# Sequence changes in a nanobody against FAD assembly factor SdhE

The target is FAD assembly factor SdhE from Candidatus Pelagibacteraceae.

Target sequence: MNKLDAIKRKIKYRSEYRGIKEMDLLLGSFVKKYINIFDYNELLSLYEILEKDDDVIFKWYTGKKENINIPKNKVSDTLKKFKLK

Starting nanobody, numbered sequentially rather than by an antibody scheme: QVQLVESGGGSVQAGGSLRLSCAASGSTIETTVFGWFRQAPGKEREGVAALLPAFGFTYYANSVKGRFTVSLDNAKNTVYLQMNSLKPEDTALYYCAAVSHLIRDKLDPAQYAYWGQGTQVTVSA

This is the structural model for those sequences.
Amino acid sequence: MNKLDAIKRKIKYRSEYRGIKEMDLLLGSFVKKYINIFDYNELLSLYEILEKDDDVIFKWYTGKKENINIPKNKVSDTLKKFKLK
Amino acid sequence: QVQLVESGGGSVQAGGSLRLSCAASGSTIETTVFGWFRQAPGKEREGVAALLPAFGFTYYANSVKGRFTVSLDNAKNTVYLQMNSLKPEDTALYYCAAVSHLIRDKLDPAQYAYWGQGTQVTVSA
């Protein structure tokens, strides 16, 4: 199994098993849409975001609190604009 | 930081309807989840309905599904509970609640930080 397939498996797992179902839904849906579109470096960036706590991601995603724990890049910009449904 | 004031309670006969209002003020932009709770005399406070505005998700106790609807008017910072087909067992003091972070059980009163003083709903047979 190559490095691309390995990181994709990690991303799928991290996006689906977070413990707050609304975040499972948001991040799981995002991953399903983009996992085969992002290149390896973009997938590494995605994994770094997925390692953050749900409350950190949620507050950044909704714009309620600006913080520097989510780096600004193509991947985070794409997630910030992502809409459920 | 968030103040909640309920209104709209009253007396109604079974089968009737009421709409409760919960006016929110203070740091309402930071609110993540709103909840409606009720407490009958001698009983524990129980979750009725909840709303997660960022995703538009709503949550209901099984006993009220199909009869009650929770909604938010962002312009007025007011949460509503529309209660239809009321039953005597819906008689209770109804509270609005809020919290500024994600929670796992939207109907668990222990997970909420801000509370109103309550509004009485009485349903006659």
């Amino acid at each position: 199994m190559n490095k691309l397939d390995a990181i994709k498996r990690k991303i799928k797992y991290r996006s689906e098993y977070r413990g707050i179902k609304e975040m499972d839904l948001l991040l799981g849906s995002f991953v399903k849409k983009y996992i085969n579109i992002f290149d390896y470096n973009e997938l590494l960036s995605l994994y770094e975001i997925l390692e953050k706590d749900d409350d950190v991601i949620f507050k950044w995603y909704t714009g309620k609190k600006e913080n520097i724990n989510i780096p600004k890049n193509k991947v985070s910009d794409t997630l910030k604009k992502f809409k459920l449904k | 930081q968030v103040q909640l004031v309920e209104s709209g309670g009253g007396s109604v006969q079974a089968g009737g309807s009421l709409r409760l209002s919960c006016a929110a003020s203070g740091s309402t932009i930071e609110t993540t989840v709103f909840g409606w709770f009720r407490q009958a005399p001698g009983k524990e406070r129980e979750g009725v309905a909840a709303l997660l505005p960022a995703f538009g998700f709503t949550y209901y106790a099984n006993s009220v599904k199909g009869r009650f609807t929770v909604s938010l008017d962002n312009a007025k910072n007011t949460v509503y509970l529309q209660m239809n087909s009321l039953k005597p067992e819906d008689t209770a003091l109804y509270y609005c609640a809020a919290v500024s972070h994600l929670i796992r059980d939207k109907l668990d009163p222990a997970q909420y930080a801000y509370w109103g003083q309550g509004t009485q709903v009485t349903v006659s047979a």

All structures and shifts in binding described here are computed predictions, and none has been confirmed by measurement.

## Variant 1: T31V, T32V, P53D and F55L

The predicted effect of T31V, T32V, P53D and F55L is an increase in binding. In CDR2, Pro53 has no stable partner, whereas Asp53 forms a salt bridge with target Lys64. Leu55 keeps target Phe58 and gains target Thr62, giving up the phenylalanine's contacts with target Glu22, Leu26 and Tyr61. In CDR1, Val31 retains a backbone hydrogen bond to target Lys64, and Val32 stays against target Phe58. Binder Ile29 gains a backbone hydrogen bond to the same lysine, while binder Ala54 leaves target Phe58.

The new charge pair plausibly contributes, although no change is isolated. This variant becomes the incumbent, the design on which further changes are made.

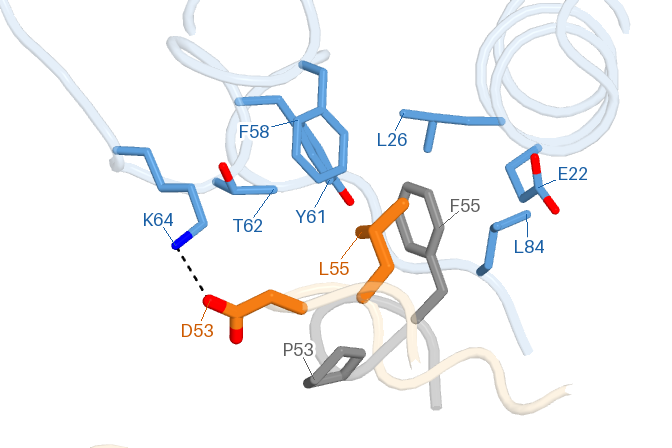
F55L and P53D near target Phe58, Thr62 and Lys64, with old side chains in gray, new ones in orange and target residues in blue. Throughout, dashed lines are the polar contacts of just the one model drawn; the text goes by what most predictions agree on, which may be fewer bonds.

## Variant 2: I29L, L102D, R104Y and K106R

Once I29L, L102D, R104Y and K106R are introduced, the nanobody is predicted to bind far more weakly. No reliable complex emerges, so the new contacts are unknown. In the incumbent's CDR3, Leu102 lies against target Ile20, Met23, Asp54 and Phe58, Arg104 hydrogen-bonds to the backbone of target Gly19, and Lys106 pairs with target Glu22. Aspartate at 102 would put a negative charge among nonpolar and acidic neighbours, a probable liability. The incumbent stands.

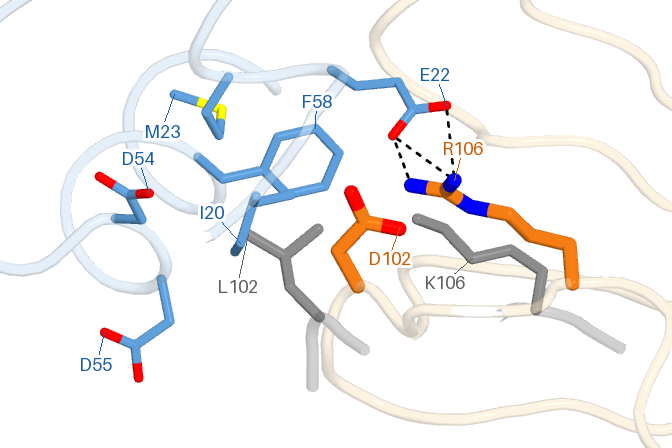
L102D and K106R with target Ile20, Glu22, Met23, Asp54 and Phe58.

## Variant 3: I29F, V31T, A54G and L55F

In the model, I29F, V31T, A54G and L55F appear to have little effect on binding. Phe55 adds target Glu22, Met23, Leu26 and Tyr61 to the leucine's partners, while Gly54 nearly loses target Thr62. Phe29 rests against target Lys64 in place of a backbone hydrogen bond, and Thr31 keeps its own bond to that residue. Gains and losses may cancel, and the changes are not kept.

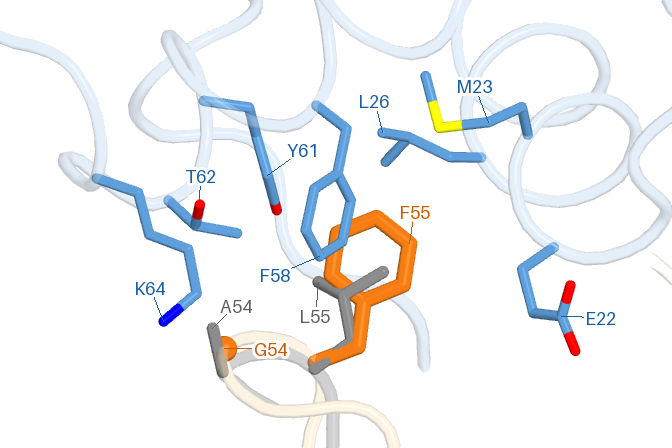
L55F and A54G with target Glu22, Leu26, Phe58, Tyr61 and Thr62.

## Variant 4: D53W and L55W

The pair D53W and L55W is likely a large setback for predicted binding. Trp55 reaches beyond target Phe58 and Thr62 to target Glu22, Leu26, Tyr61 and Leu84. Trp53, however, finds no lasting partner, and target Lys64 loses both its salt bridge and its hydrogen bond with binder Ile29. Broader aromatic contact apparently cannot make up for these polar interactions. The incumbent is retained.

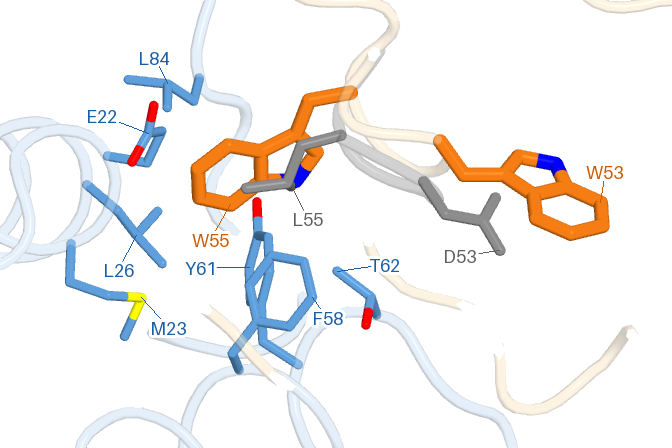
L55W and D53W with target Leu26, Phe58, Tyr61, Thr62 and Leu84.

## Variant 5: L55Y and L102Y

For L55Y and L102Y, the computed result is a large decrease in binding. Both leucines contact target Phe58 in the incumbent, and with tyrosines in their place the nanobody cannot be positioned with confidence. Since position 55 accommodates a ring in variant 3, crowding at 102 is a reasonable suspicion, though the hydroxyl of Tyr55 could also be at fault. Both leucines stay.

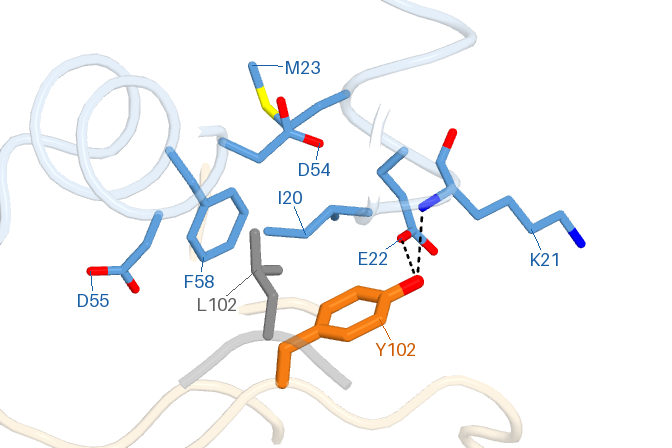
L102Y with target Ile20, Met23, Asp54, Asp55 and Phe58.

## Variant 6: V32M, L55H, S100R and H101K

With V32M, L55H, S100R and H101K in place, the nanobody is expected to be a much weaker binder. Its placement is uncertain. In the incumbent, Val32 and Leu55 touch target Phe58, Ser100 makes a backbone hydrogen bond to target Lys59, and His101 grazes target Asp55. Added positive charge near that lysine may be unfavorable, as may a more polar group beside the target's ring. None of the changes is adopted.

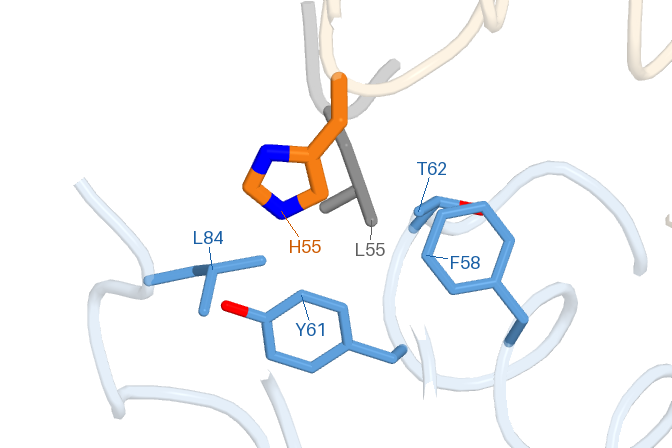
L55H with target Phe58, Tyr61, Thr62 and Leu84.

## Variant 7: I29L and L52I

I29L and L52I appear to impair modelled binding. Ile52 contacts target Glu22 and Phe58 just as Leu52 does, while Leu29 loses the backbone hydrogen bond to target Lys64 and only brushes it. Isoleucine branches closer to the backbone than leucine and may fit position 52 less well, but its effect cannot be separated from that of I29L. The incumbent is unchanged.

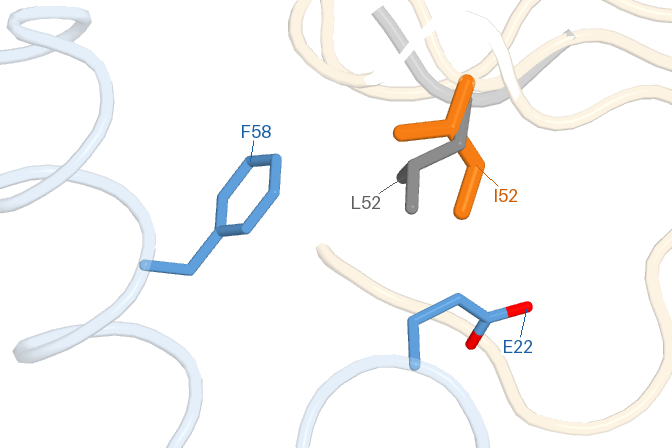
L52I with target Glu22 and Phe58.

## Variant 8: Y59D and I103L

By prediction, the combination of Y59D and I103L is likely an improvement. Binder Tyr59 leans on and hydrogen-bonds to target Glu22, whereas Asp59 forms a salt bridge with the adjacent target Lys21. The new pair seems to outweigh any repulsion from the glutamate, which remains close. Residue 103 only skims target Ile20 before and after, so the contacts point to position 59 without proving it responsible. This variant becomes the incumbent.

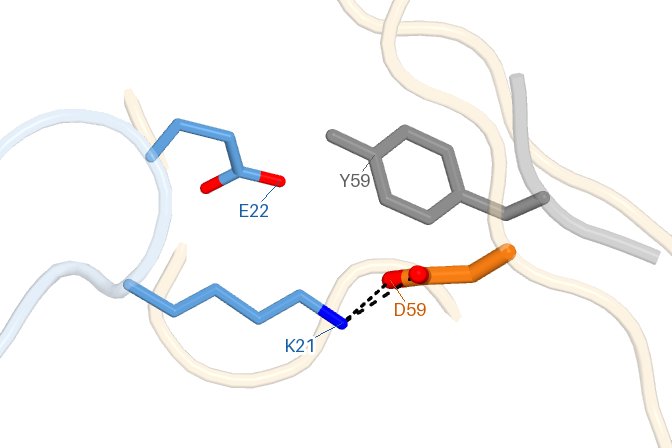
Y59D with target Lys21 and Glu22.

## Variant 9: L102R and R104K

The predicted outcome of L102R and R104K is a steep decrease in binding. No dependable bound arrangement is found. Arginine at 102 would carry a charge into the space where leucine meets target Ile20, Met23 and Phe58, a cost the nearby target aspartates may not repay. Lysine at 104 might also fail to reproduce the arginine's hydrogen bond to target Gly19. Neither change is kept.

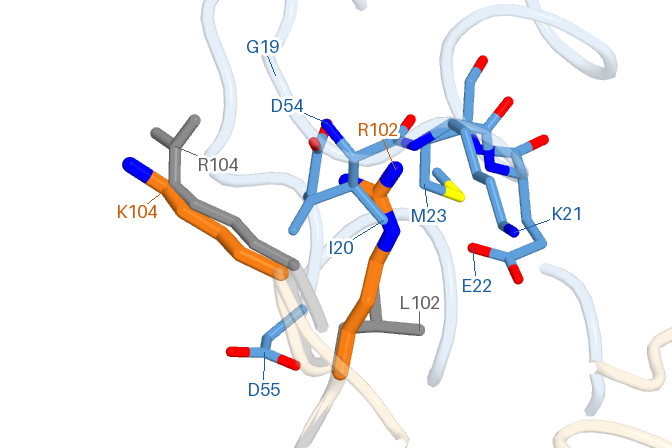
L102R and R104K, superimposed on the incumbent's pose, with target Gly19, Ile20, Met23 and Asp54.

## Variant 10: L55V and D59Y

Once L55V and D59Y are made, modelled binding becomes much weaker. In this incumbent Leu55 touches target Phe58, Tyr61 and Thr62, but the shorter valine reaches only the phenylalanine. Tyr59 recovers its hydrogen bond to target Glu22 at the expense of the salt bridge with target Lys21. The shorter reach and the missing charge pair may both matter, and the incumbent stands.

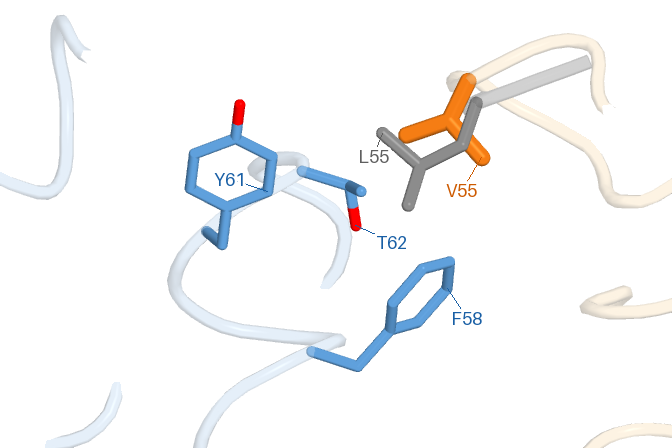
L55V with target Phe58, Tyr61 and Thr62.

## Variant 11: L102V and K106Q

L102V and K106Q appear to impair predicted binding severely. Val102 keeps the backbone hydrogen bond to target Asp55 and now lies against that residue, but no longer reaches target Met23. Gln106 reduces the salt bridge with target Glu22 to a hydrogen bond. Binder Asp59 is no longer close to the like charge of that glutamate, yet this relief seems insufficient to offset the losses. The variant is set aside.

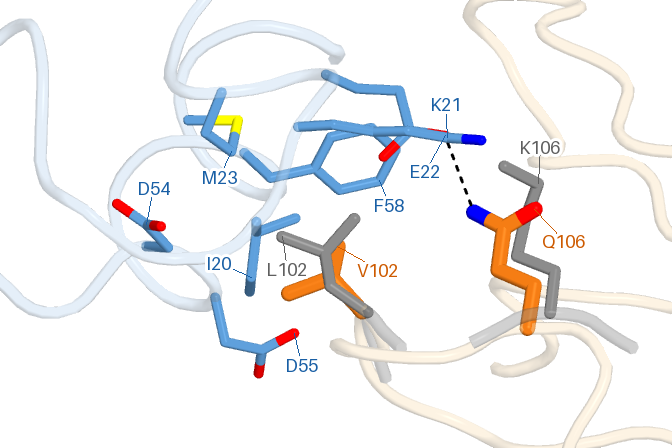
L102V and K106Q with target Ile20, Glu22, Met23, Asp55 and Phe58.

## Variant 12: I29V and L52V

Together, I29V and L52V are likely a setback for computed binding. Val29 preserves the backbone hydrogen bond to target Lys64, and Val52 still meets target Glu22 and Phe58, so the contacts do not explain the decline. As in variant 7, a β-branched residue may fill position 52 less snugly than leucine. The incumbent remains.

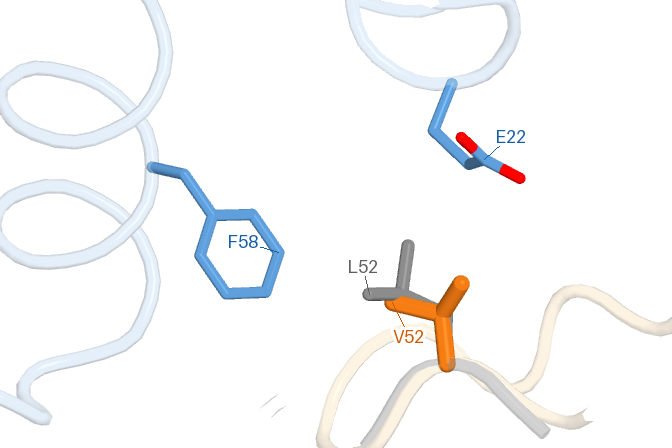
L52V with target Glu22 and Phe58.

## Variant 13: L52M and D59F

For L52M and D59F, the model gives a large decrease in binding. Met52 keeps the leucine's partners, target Glu22 and Phe58. Phe59 rests on that glutamate but cannot form the aspartate's salt bridge with target Lys21. Packing is also lost between binder Asp53 and target Lys64, and between binder Leu55 and target Thr62, suggesting a disturbance that spreads along CDR2. Neither change is carried forward.

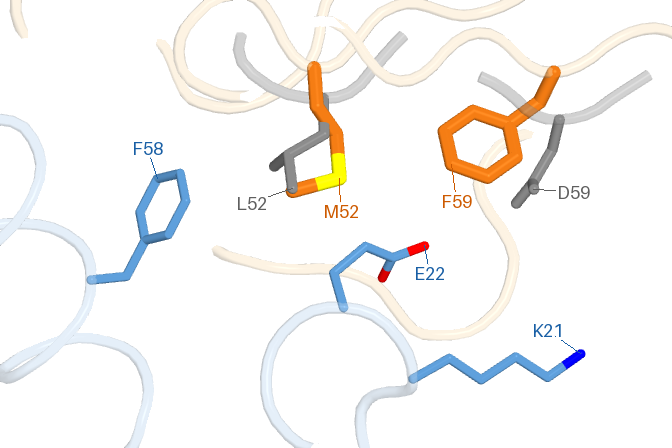
L52M and D59F with target Lys21, Glu22 and Phe58.

## Variant 14: L52R and D59L

After L52R and D59L are introduced, the nanobody is predicted to be a far weaker binder. The model yields no trustworthy complex. Although arginine at 52 could in principle pair with target Glu22, it puts a long, charged group where leucine sits against target Phe58. Leucine at 59 also removes the charge that pairs with target Lys21. Either could account for the result, and the incumbent is retained.

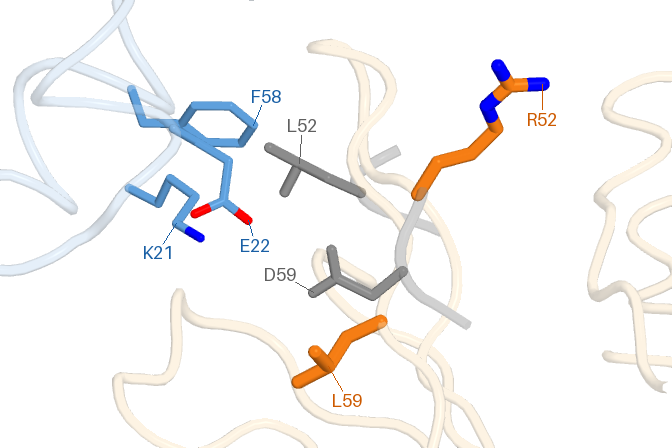
L52R and D59L with target Lys21, Glu22 and Phe58.

## Variant 15: L52F and L55F

L52F and L55F appear to weaken computed binding greatly. Phe52 still contacts target Glu22 and Phe58, but Phe55 trades target Phe58 and Thr62 for target Glu22, Leu26 and Leu84. Binder Ala54 shifts from target Thr62 to target Phe58, binder Leu102 adds packing against target Asp55, and binder Asp53 loses its salt bridge with target Lys64. The two rings together may push CDR2 out of position. The variant is not adopted.

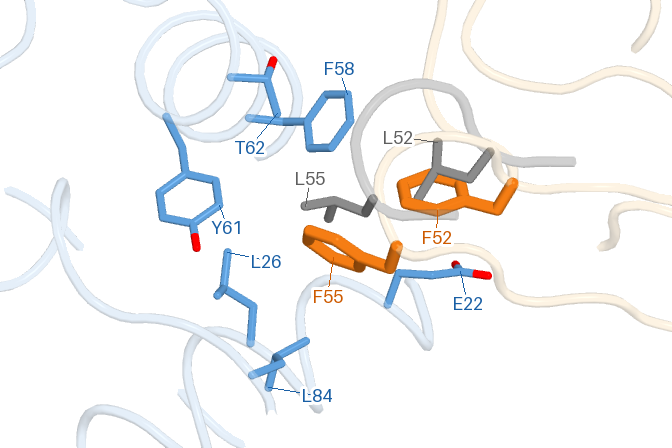
L55F and L52F with target Glu22, Leu26, Phe58, Tyr61 and Leu84.

## Variant 16: I29W, S100W, L102R and L103F

The set I29W, S100W, L102R and L103F is likely a major setback, according to the prediction. No binding mode is resolved with confidence. As in variant 9, arginine replaces the closely packed Leu102. Bulky tryptophans could additionally disturb the backbone hydrogen bonds from binder Ile29 to target Lys64 and from binder Ser100 to target Lys59. The incumbent stands.

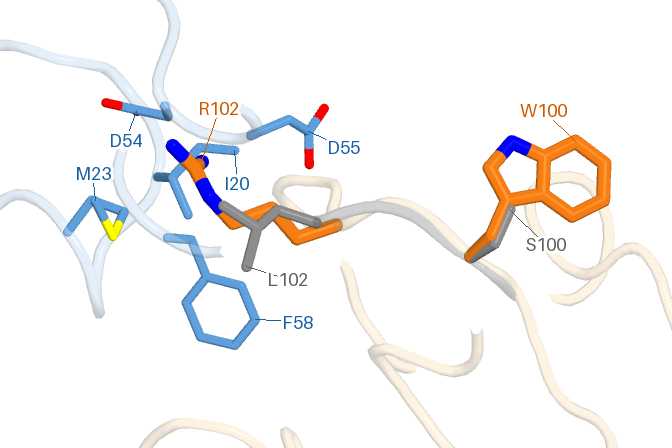
L102R and S100W, superimposed on the incumbent's pose, with target Ile20, Met23, Asp55 and Phe58.

## Variant 17: L52F and D59G

The expected effect of L52F and D59G is a sharp decrease in binding. The nanobody's position on the target is unreliable, leaving only the old contacts as a guide. Glycine removes the salt bridge with target Lys21, and phenylalanine may be too bulky for the leucine's place beside target Glu22 and Phe58, consistent with variant 15. Both changes are dropped.

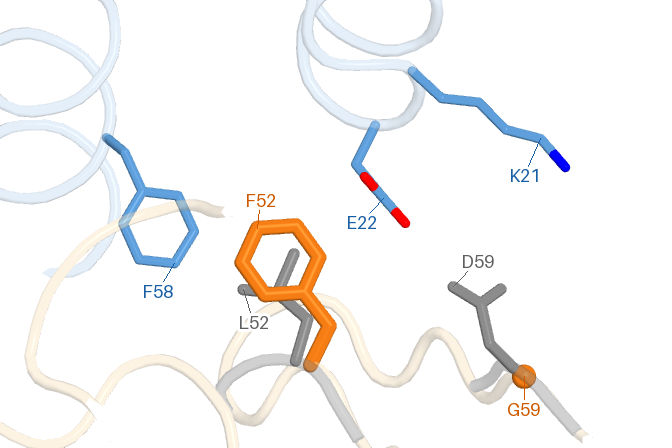
L52F and D59G with target Lys21, Glu22 and Phe58.

## Variant 18: I29Q and A54G

Once I29Q and A54G are introduced, the nanobody is predicted to bind more tightly. The contacts do not explain why: Gln29 gives up the backbone hydrogen bond to target Lys64 for a glancing touch, and Gly54 retains little of the alanine's contact with target Thr62. Glutamine may suit a solvent-facing position, or glycine may ease the CDR2 turn, although A54G brings no net gain alongside the other changes of variant 3. This variant becomes the incumbent.

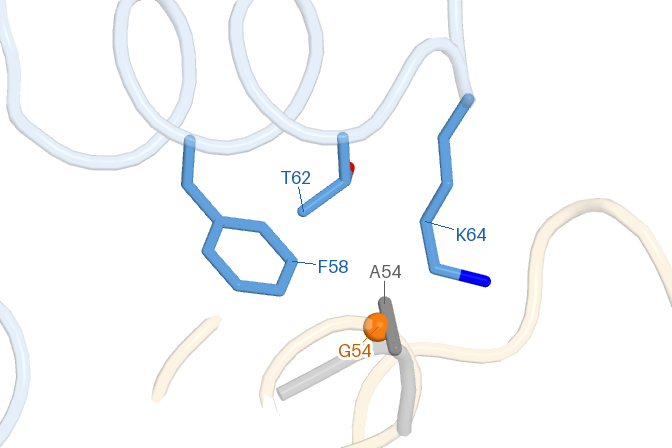
A54G with target Phe58, Thr62 and Lys64.

## Variant 19: V32M and F57K

V32M and F57K appear to reduce modelled binding drastically. Binder Phe57 covers target Glu22, Leu25 and Leu84, whereas Lys57 touches only the glutamate and forms no salt bridge. Met32 extends past target Phe58 to target Asp55 and Lys59, and the backbone hydrogen bonds from binder Val31 to target Lys64 and from binder Ser100 to target Lys59 disappear. Crowding by methionine and lost nonpolar contact are both plausible causes. The incumbent is kept.

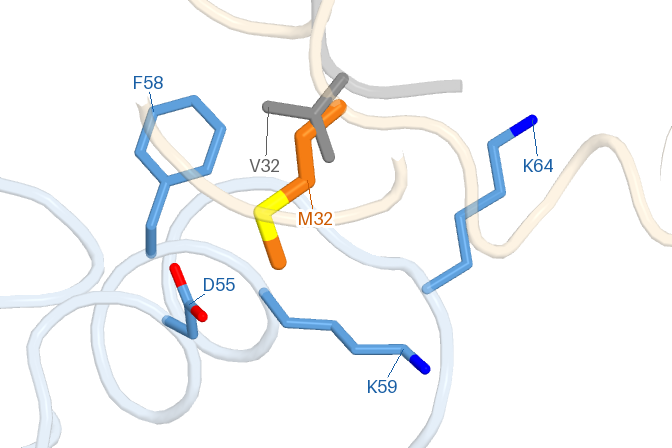
V32M with target Asp55, Phe58, Lys59 and Lys64.

## The resulting design

Variant 18 is the best design overall. It carries I29Q, T31V, T32V, P53D, A54G, F55L, Y59D and I103L, has a confidently modelled interface, and is predicted to bind far better than the starting nanobody.

Final sequence: QVQLVESGGGSVQAGGSLRLSCAASGSTQEVVVFGWFRQAPGKEREGVAALLDGLGFTDYANSVKGRFTVSLDNAKNTVYLQMNSLKPEDTALYYCAAVSHLLRDKLDPAQYAYWGQGTQVTVSA

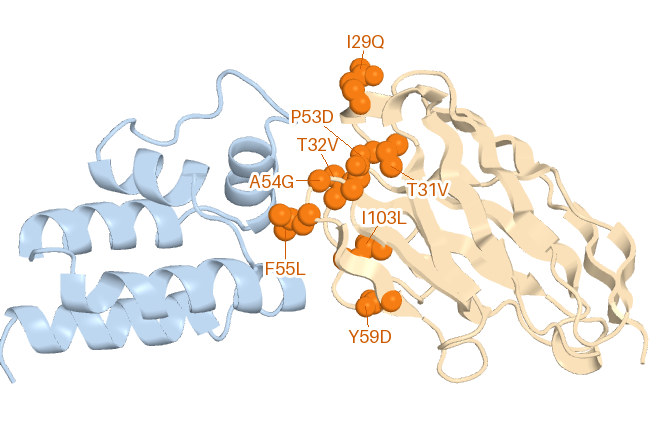
The whole final complex, with the target in pale blue, the binder in pale orange and side chains that differ from the start as orange spheres.

## What the predictions favor for this target

Because every variant combines changes, preferences at single positions are inferences. The predictions favor moderately sized aliphatic side chains around target Phe58, supplied by binder Val32, Leu52, Leu55 and Leu102. Leu102 also reaches target Ile20 and Met23, and every variant replacing it fares far worse. Every variant replacing Leu52 also loses ground, while position 55 tolerates phenylalanine in one combination. Binder Phe57 extends the nonpolar surface to target Leu25 and Leu84.

Around this core, the predictions favor complementary charges: binder Asp53 for target Lys64, binder Asp59 for target Lys21, and binder Lys106 for target Glu22. Backbone hydrogen bonds from binder positions 31, 100 and 102 to target Lys64, Lys59 and Asp55, respectively, complete the interface, together with binder Arg104 against target Gly19. Binder positions 29 and 54 accept glutamine and glycine, which make little contact.

The predictions argue against charged, aromatic or shorter residues at binder positions 52 and 102, against methionine at 32, and against larger side chains that add contact at the cost of the surrounding salt bridges and backbone hydrogen bonds.